# Mutating a nanobody against the protease Prp

The target is the ribosomal processing cysteine protease Prp from unclassified Bacillota.

Target sequence: MILVDVTFNSDEEIKKIEISGHANMADEGKDLVCAGCSTCFIGALNAIQDIDNFKVKVDKGLGFVEAKKNISNHDKIVLEVLLVQLKSIEYSYSQYLKINYIKEGTK

Starting nanobody, numbered sequentially along the chain: EVQLVESGGGLVQTGGSLRLSCTASGSISSFDYMGWYRQVPGTQYELVAGIESDGSTKYEDSVKGRFTISRDNAKNTLYLQMNSLKPEDTGMYYCAGVNVLRPRLSWGQGTQVTVSS

Structure prediction before any mutation:
Amino acid sequence: MILVDVTFNSDEEIKKIEISGHANMADEGKDLVCAGCSTCFIGALNAIQDIDNFKVKVDKGLGFVEAKKNISNHDKIVLEVLLVQLKSIEYSYSQYLKINYIKEGTK
Amino acid sequence: EVQLVESGGGLVQTGGSLRLSCTASGSISSFDYMGWYRQVPGTQYELVAGIESDGSTKYEDSVKGRFTISRDNAKNTLYLQMNSLKPEDTGMYYCAGVNVLRPRLSWGQGTQVTVSS
Repeated sequence: MILVDVTFNSDEEIKKIEISGHANMADEGKDLVCAGCSTCFIGALNAIQDIDNFKVKVDKGLGFVEAKKNISNHDKIVLEVLLVQLKSIEYSYSQYLKINYIKEGTK
Repeated sequence: EVQLVESGGGLVQTGGSLRLSCTASGSISSFDYMGWYRQVPGTQYELVAGIESDGSTKYEDSVKGRFTISRDNAKNTLYLQMNSLKPEDTGMYYCAGVNVLRPRLSWGQGTQVTVSS
């Protein structure tokens, strides 16, 4: 299963999106979900204008993007679009992808 | 902008019950996720319970079987039924929600729950 953790900061805005999960077993729908998630994630990273304001990890087309400080409105919208696209995948493939919503500072 | 307002907190004895309510200035049906968080001031927040738009729920392990999250879109209200309360449940309880079309994690001002021995 692909897990998406979306962390929101104290201003109620997206601070971090992390996409994780590994196919240790052959699931028929999982390759499509991994390809979709990877495309959305890499596309979002390429759309970010001010990448120096982010911490980024990429491993095999997945990983995380995290705002280090205040980011531009453009880059906020890039993160919002990424979440909307991941939610669209979850709607069609809910057995393969789950989105968790996290308040910053939650255990 | 949707505002969330919690109510129903108070002082209750161990073993007692409280029902928390969260109302919205807009429609709660626009939220894809709603949840309850709690905090003793000066500590980290703890997710208590969450509910998705499809009705699926999740609970923090220490409240499973005692707390029930529910939402009533017709009454525009999110609920947390808290039974068998313990002193460890004392804290400020916050309602939260996410609308993925305009992604923000909205939350309210909180309602105090105090469980006495």

Every structure and every effect on binding described here comes from computation rather than measurement.

## L105H

Leu105, in the nanobody's CDR3 loop, rests against Prp's Phe8 and Lys103 and shares a backbone hydrogen bond with its Glu12. What happens with histidine here?

Computed binding drops sharply, and the candidate cannot be placed reliably on the target. A polar ring probably suits the greasy surface of Phe8 poorly.

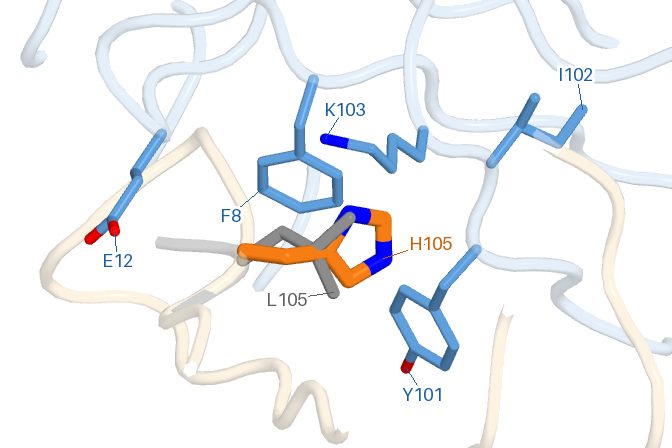
L105H laid onto the earlier pose, with the old side chain gray, the new one orange and target residues, including Phe8 and Lys103, blue. Here and below, any dashes link polar atoms that lie close in one sampled model; a bond that most other predictions lack is treated as absent in the text.

## R104Y

The starting design remains the template, the best design so far. Its CDR3 residue Arg104 touches Prp's Glu12 and forms a salt bridge with Glu13. How does tyrosine compare?

Predicted affinity is far lower, with no dependable binding geometry. Losing a positive charge beside two acidic residues is a likely cause.

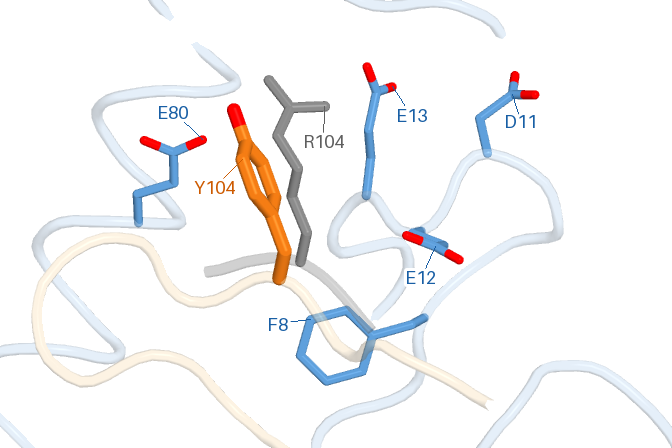
R104Y with the target's Asp11, Glu12 and Glu13.

## L105I

Isoleucine has the same atoms as leucine. What does it do in place of the binder's Leu105, against Prp's Phe8 and Lys103?

The modelled interaction gets weaker, and the pose becomes uncertain. Hydrophobicity alone seems insufficient: isoleucine branches next to the backbone, which may fit this spot awkwardly.

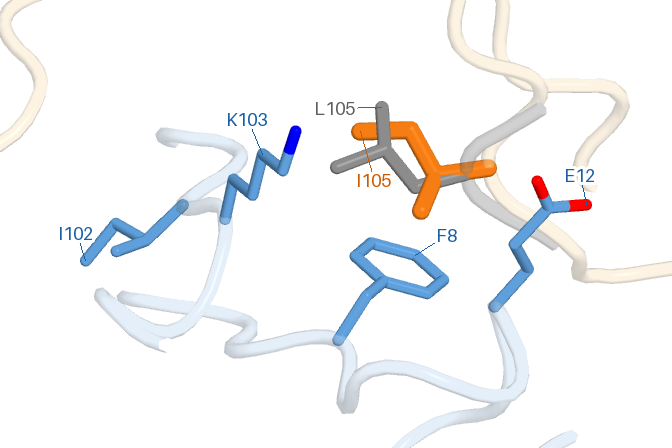
L105I near Prp's Phe8, Ile102 and Lys103.

## R104D

What if the binder's Arg104, which lies along Prp's Glu12 and pairs with Glu13, becomes aspartate?

Computed binding goes down steeply. No trustworthy pose emerges, but repulsion between the new carboxylate and the target's glutamates is a reasonable inference.

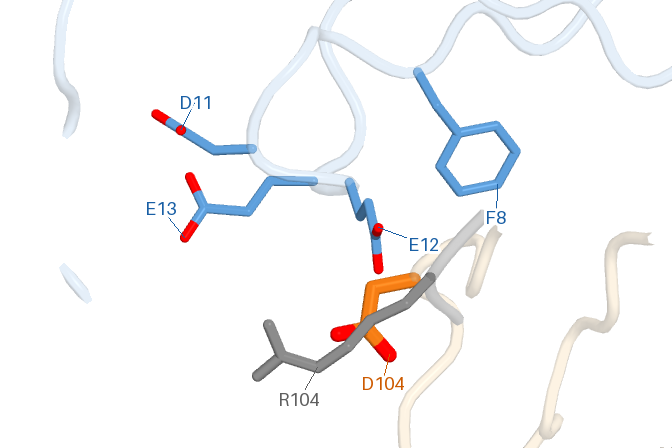
R104D beside the target's Asp11, Glu12 and Glu13.

## R104F

And how does phenylalanine fare in place of the same arginine, next to Prp's Glu12 and Glu13?

This candidate also has much lower predicted affinity and no settled pose. All three replacements remove a flexible, positive side chain, which this acidic loop appears to prefer.

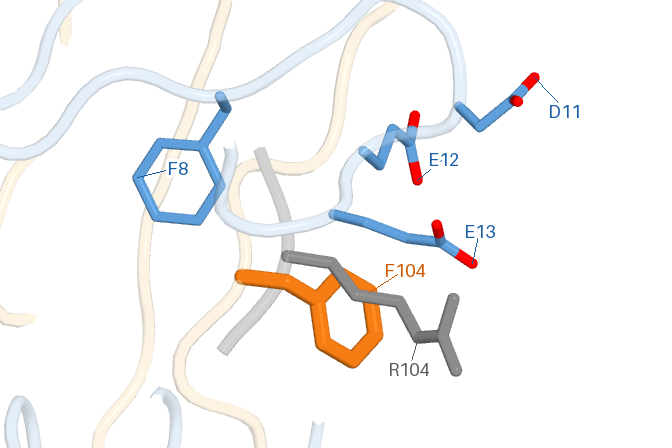
R104F with Prp's Phe8, Glu12 and Glu13.

## S106K

Ser106, in CDR3, only grazes the target's Glu12. What follows from mutating it to lysine?

Computed binding goes up, and this candidate becomes the template. Lys106 lies against Glu12 and forms a salt bridge with it, although the binder's Glu1 now also sits near that like charge. The new pairing may help, but one comparison cannot show that it is required.

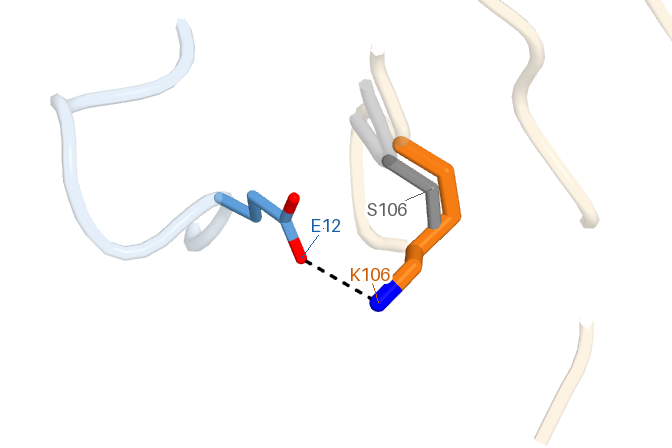
S106K beside the target's Glu12.

## K106L

Suppose the binder's new Lys106, paired with Prp's Glu12, becomes leucine. Which way does the prediction move?

The modelled interaction weakens, so lysine stays. Leucine hardly reaches Glu12, and the binder's Tyr37 loses a hydrogen bond to the backbone of Prp's Tyr101, though salt bridges appear elsewhere. A greasy side chain may be poorly suited to this charged neighbor.

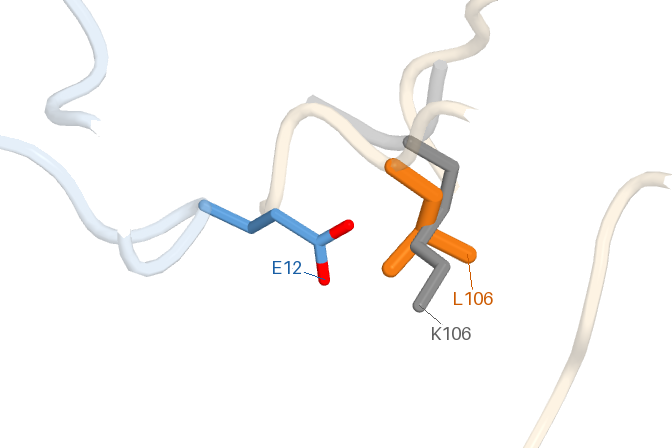
K106L next to Prp's Glu12.

## Y33W

In CDR1, Tyr33 leans on the target's Tyr101. What does tryptophan do there?

Predicted affinity is higher, and the mutation joins the template. Trp33 meets the same tyrosine, while the binder's framework residue Tyr37 gains a hydrogen bond to the backbone of Prp's Lys103. The broader ring plausibly covers Tyr101 more fully.

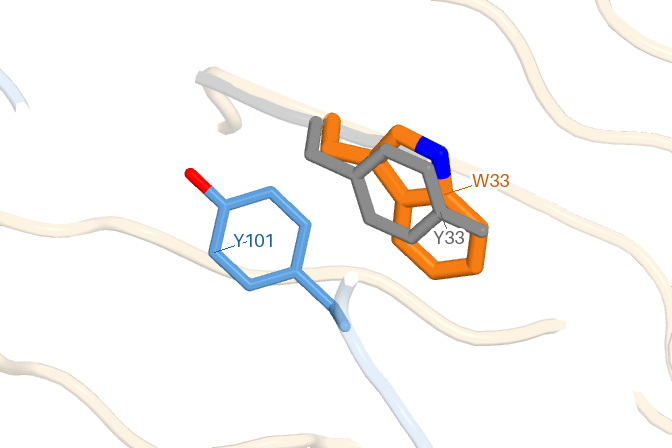
Y33W with the target's Tyr101.

## L105M

The binder's Leu105 still contacts Prp's Phe8 and Lys103, with its backbone bonded to Glu12. How does methionine compare?

The modelled interaction gets stronger, and Met105 is carried forward. It keeps those contacts and adds the target's Tyr101 and Ile102. Nearby, the binder's Val100 gains contact with Prp's Val84, while Pro103 loses Prp's Leu83. A flexible, unbranched hydrophobic chain can probably settle where histidine and isoleucine cannot.

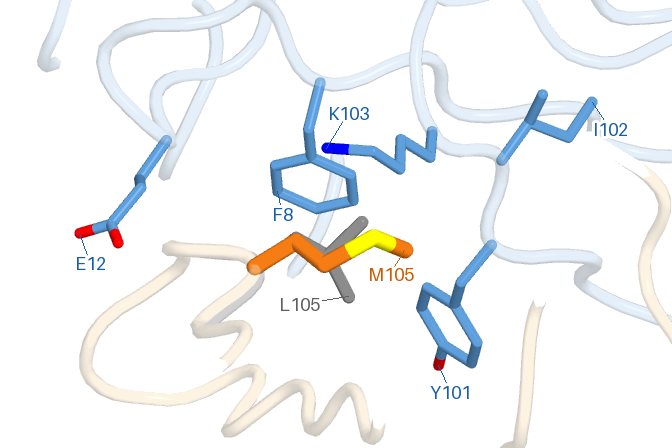
L105M among Prp's Phe8, Tyr101, Ile102 and Lys103.

## W33F

What happens when the binder's Trp33, resting on Prp's Tyr101, becomes phenylalanine?

Computed binding goes down. Phe33 still touches Tyr101, but among other shifts, the framework's Tyr37 and Tyr45 lose hydrogen bonds to the target backbone at Lys103 and Gly105. Tryptophan outperforms both single-ring residues, suggesting that ring area matters.

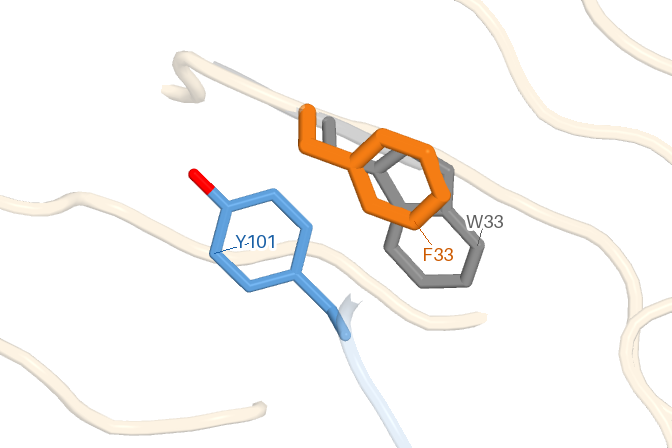
W33F beside Prp's Tyr101.

## M105W

The binder's Met105 lies against Prp's Phe8 and the strand from Tyr101 to Lys103. How does tryptophan fare in this setting?

Predicted affinity is far lower, and the complex has no reliable arrangement. The rigid double ring is probably too bulky for a space that methionine can follow.

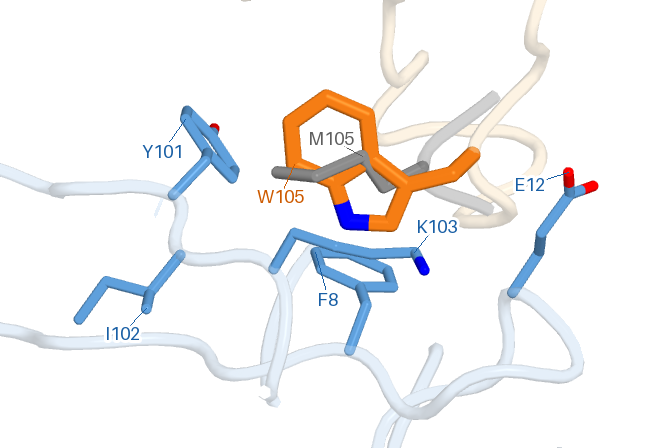
M105W with the target's Phe8, Tyr101 and Lys103.

## P103A

In the current template, CDR3's Pro103 touches Prp's Ile14 and Glu80. What does alanine change?

Computed binding rises, making this candidate the template. Ala103 touches the same residues, so the contacts do not explain the gain. Removing proline's backbone constraint may let the loop sit more comfortably.

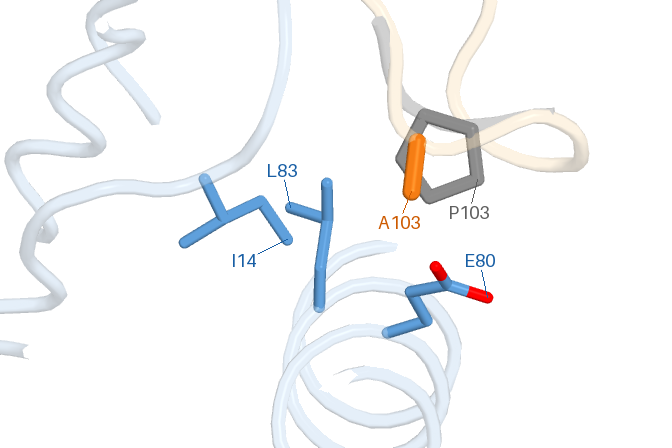
P103A near Prp's Ile14, Glu80 and Leu83.

## V100W

Val100 of CDR3 nestles against the target's Tyr101 and its helix residues Leu83, Val84 and Lys87. What comes of putting tryptophan here?

The result is a weaker modelled interaction. Trp100 keeps Val84 and Lys87 but loses Leu83 and Tyr101, perhaps because it is too large to sit between helix and strand.

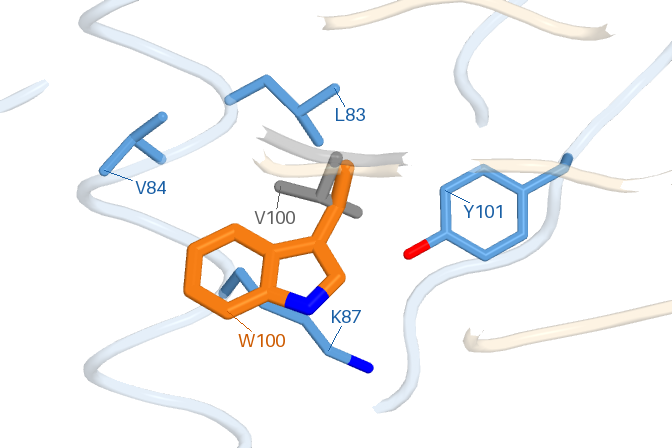
V100W with the target's Leu83, Val84, Lys87 and Tyr101.

## V98F

CDR3's Val98 contacts the aromatic rings of Prp's Phe8 and Tyr101. What if it becomes phenylalanine?

Computed binding falls a long way, leaving no credible pose. Aromatic neighbors do not guarantee room for another ring, and crowding is the likely problem.

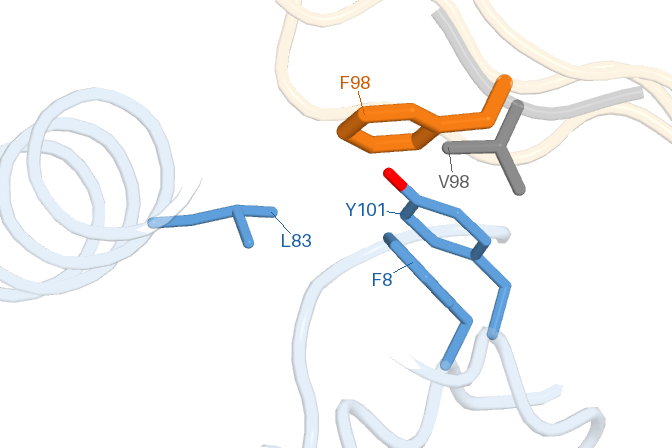
V98F near Prp's Phe8, Leu83 and Tyr101.

## K106G

The binder's Lys106 forms a salt bridge with Prp's Glu12. How does glycine, with no side chain, compare?

Predicted affinity is about the same, and the template keeps lysine. Gly106 scarcely contacts Glu12, so the salt bridge appears dispensable in this template. Glycine's backbone freedom might compensate in a way that serine and leucine cannot, but the contacts leave this unresolved.

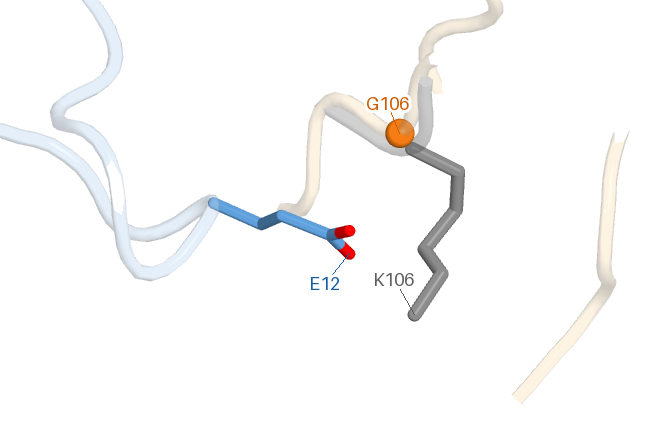
K106G beside the target's Glu12.

## V98M

What does flexible methionine do in place of the binder's Val98, against Prp's Phe8 and Tyr101?

The modelled interaction gets much weaker. Met98 touches both rings, and the binder's Arg104 even gains a hydrogen bond to the backbone of Prp's Asp11. These contacts do not account for the loss, though the longer chain may strain a tight fit.

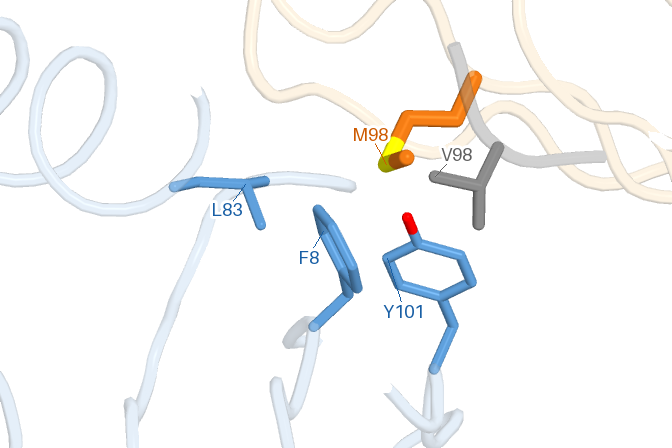
V98M with the target's Phe8, Leu83 and Tyr101.

## V100L

Leucine is one carbon larger than valine. How does it fare at the binder's Val100, which touches Prp's Leu83, Val84, Lys87 and Tyr101?

Predicted affinity is lower. Leu100 loses Val84, while Glu52 in CDR2 gains a salt bridge with Prp's Lys87 but approaches its like-charged Glu90. Both larger replacements give up part of valine's contact surface, suggesting that a compact shape fits best.

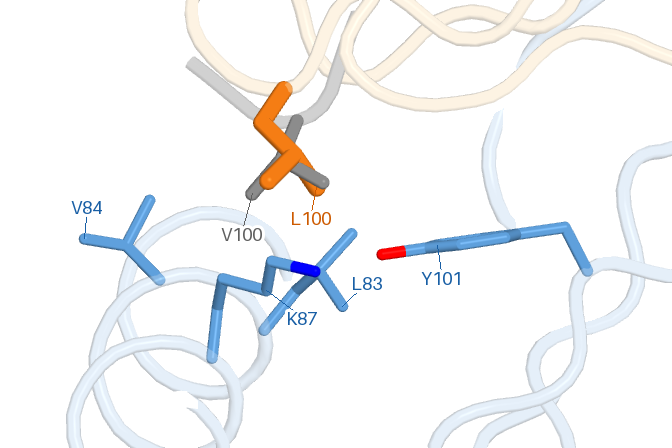
V100L among Prp's Leu83, Val84, Lys87 and Tyr101.

## V98K

What happens if lysine replaces the binder's Val98 beside the target's Phe8 and Tyr101?

Computed binding plunges, and the nanobody's placement is uncertain. Lysine probably brings both excess length and a charge that is costly to bury.

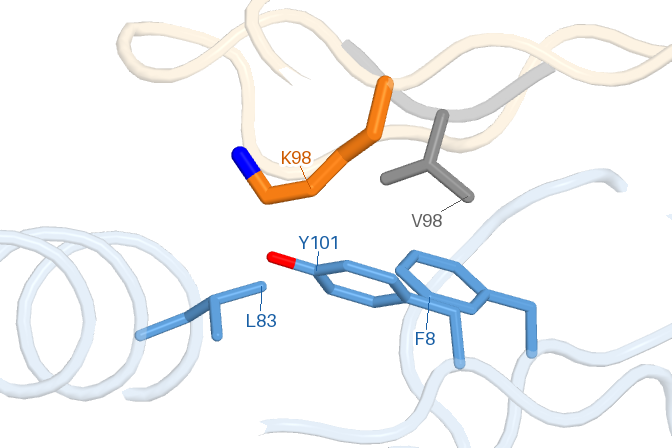
V98K near the target's Phe8, Leu83 and Tyr101.

## V98D

Aspartate is negatively charged and closer to valine in size. How does it fare at the binder's Val98, facing Prp's Phe8 and Tyr101?

The modelled interaction is far weaker, again without a dependable pose. Small size seems insufficient, probably because a carboxylate gives up water here and finds no partner among the rings.

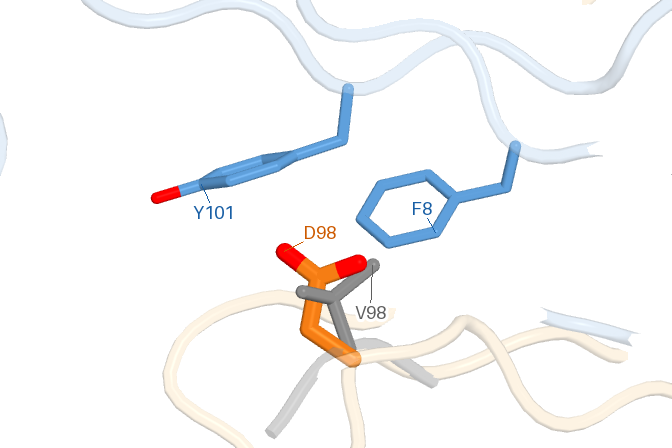
V98D laid onto the earlier pose, with Prp's Phe8 and Tyr101.

## The resulting design and what Prp favors

The best design overall carries Y33W, P103A, L105M and S106K. Its predicted affinity is far higher than the starting nanobody's, and its interface is modelled with confidence.

Final sequence: EVQLVESGGGLVQTGGSLRLSCTASGSISSFDWMGWYRQVPGTQYELVAGIESDGSTKYEDSVKGRFTISRDNAKNTLYLQMNSLKPEDTGMYYCAGVNVLRARMKWGQGTQVTVSS

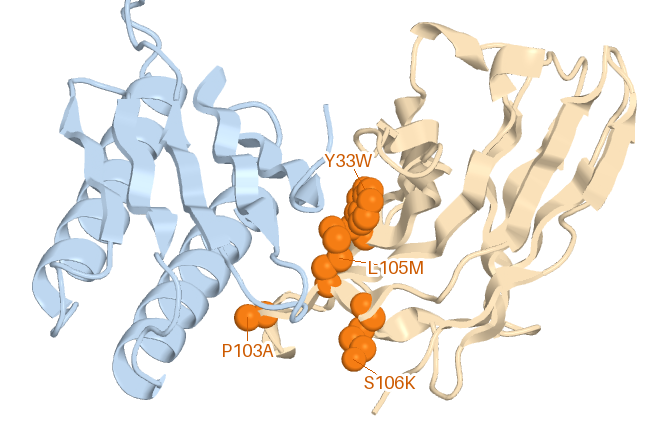
The whole final complex, with Prp pale blue, the nanobody pale orange and the side chains changed by Y33W, P103A, L105M and S106K as orange spheres.

The predictions favor a closely fitted hydrophobic center around Prp's Phe8 and Tyr101. On the binder, that means small, nonpolar valine at 98, compact valine at 100 against the target helix, flexible methionine at 105 and a broad tryptophan ring at 33. Alanine is preferred to proline at 103.

Beside Prp's acidic Glu12 and Glu13, the predictions favor arginine at binder position 104, although the final model shows it touching Glu13 without the original salt bridge. Position 106 accepts lysine or glycine about equally. The framework's Tyr37 and Tyr45 hydrogen-bond to the target's C-terminal backbone, but no mutation tests them.

The changes to avoid, by these predictions, are extra bulk or charge at binder position 98, larger side chains at 100, a smaller ring at 33, aromatic or acidic residues at 104, rings or branching next to the backbone at 105, and leucine at 106.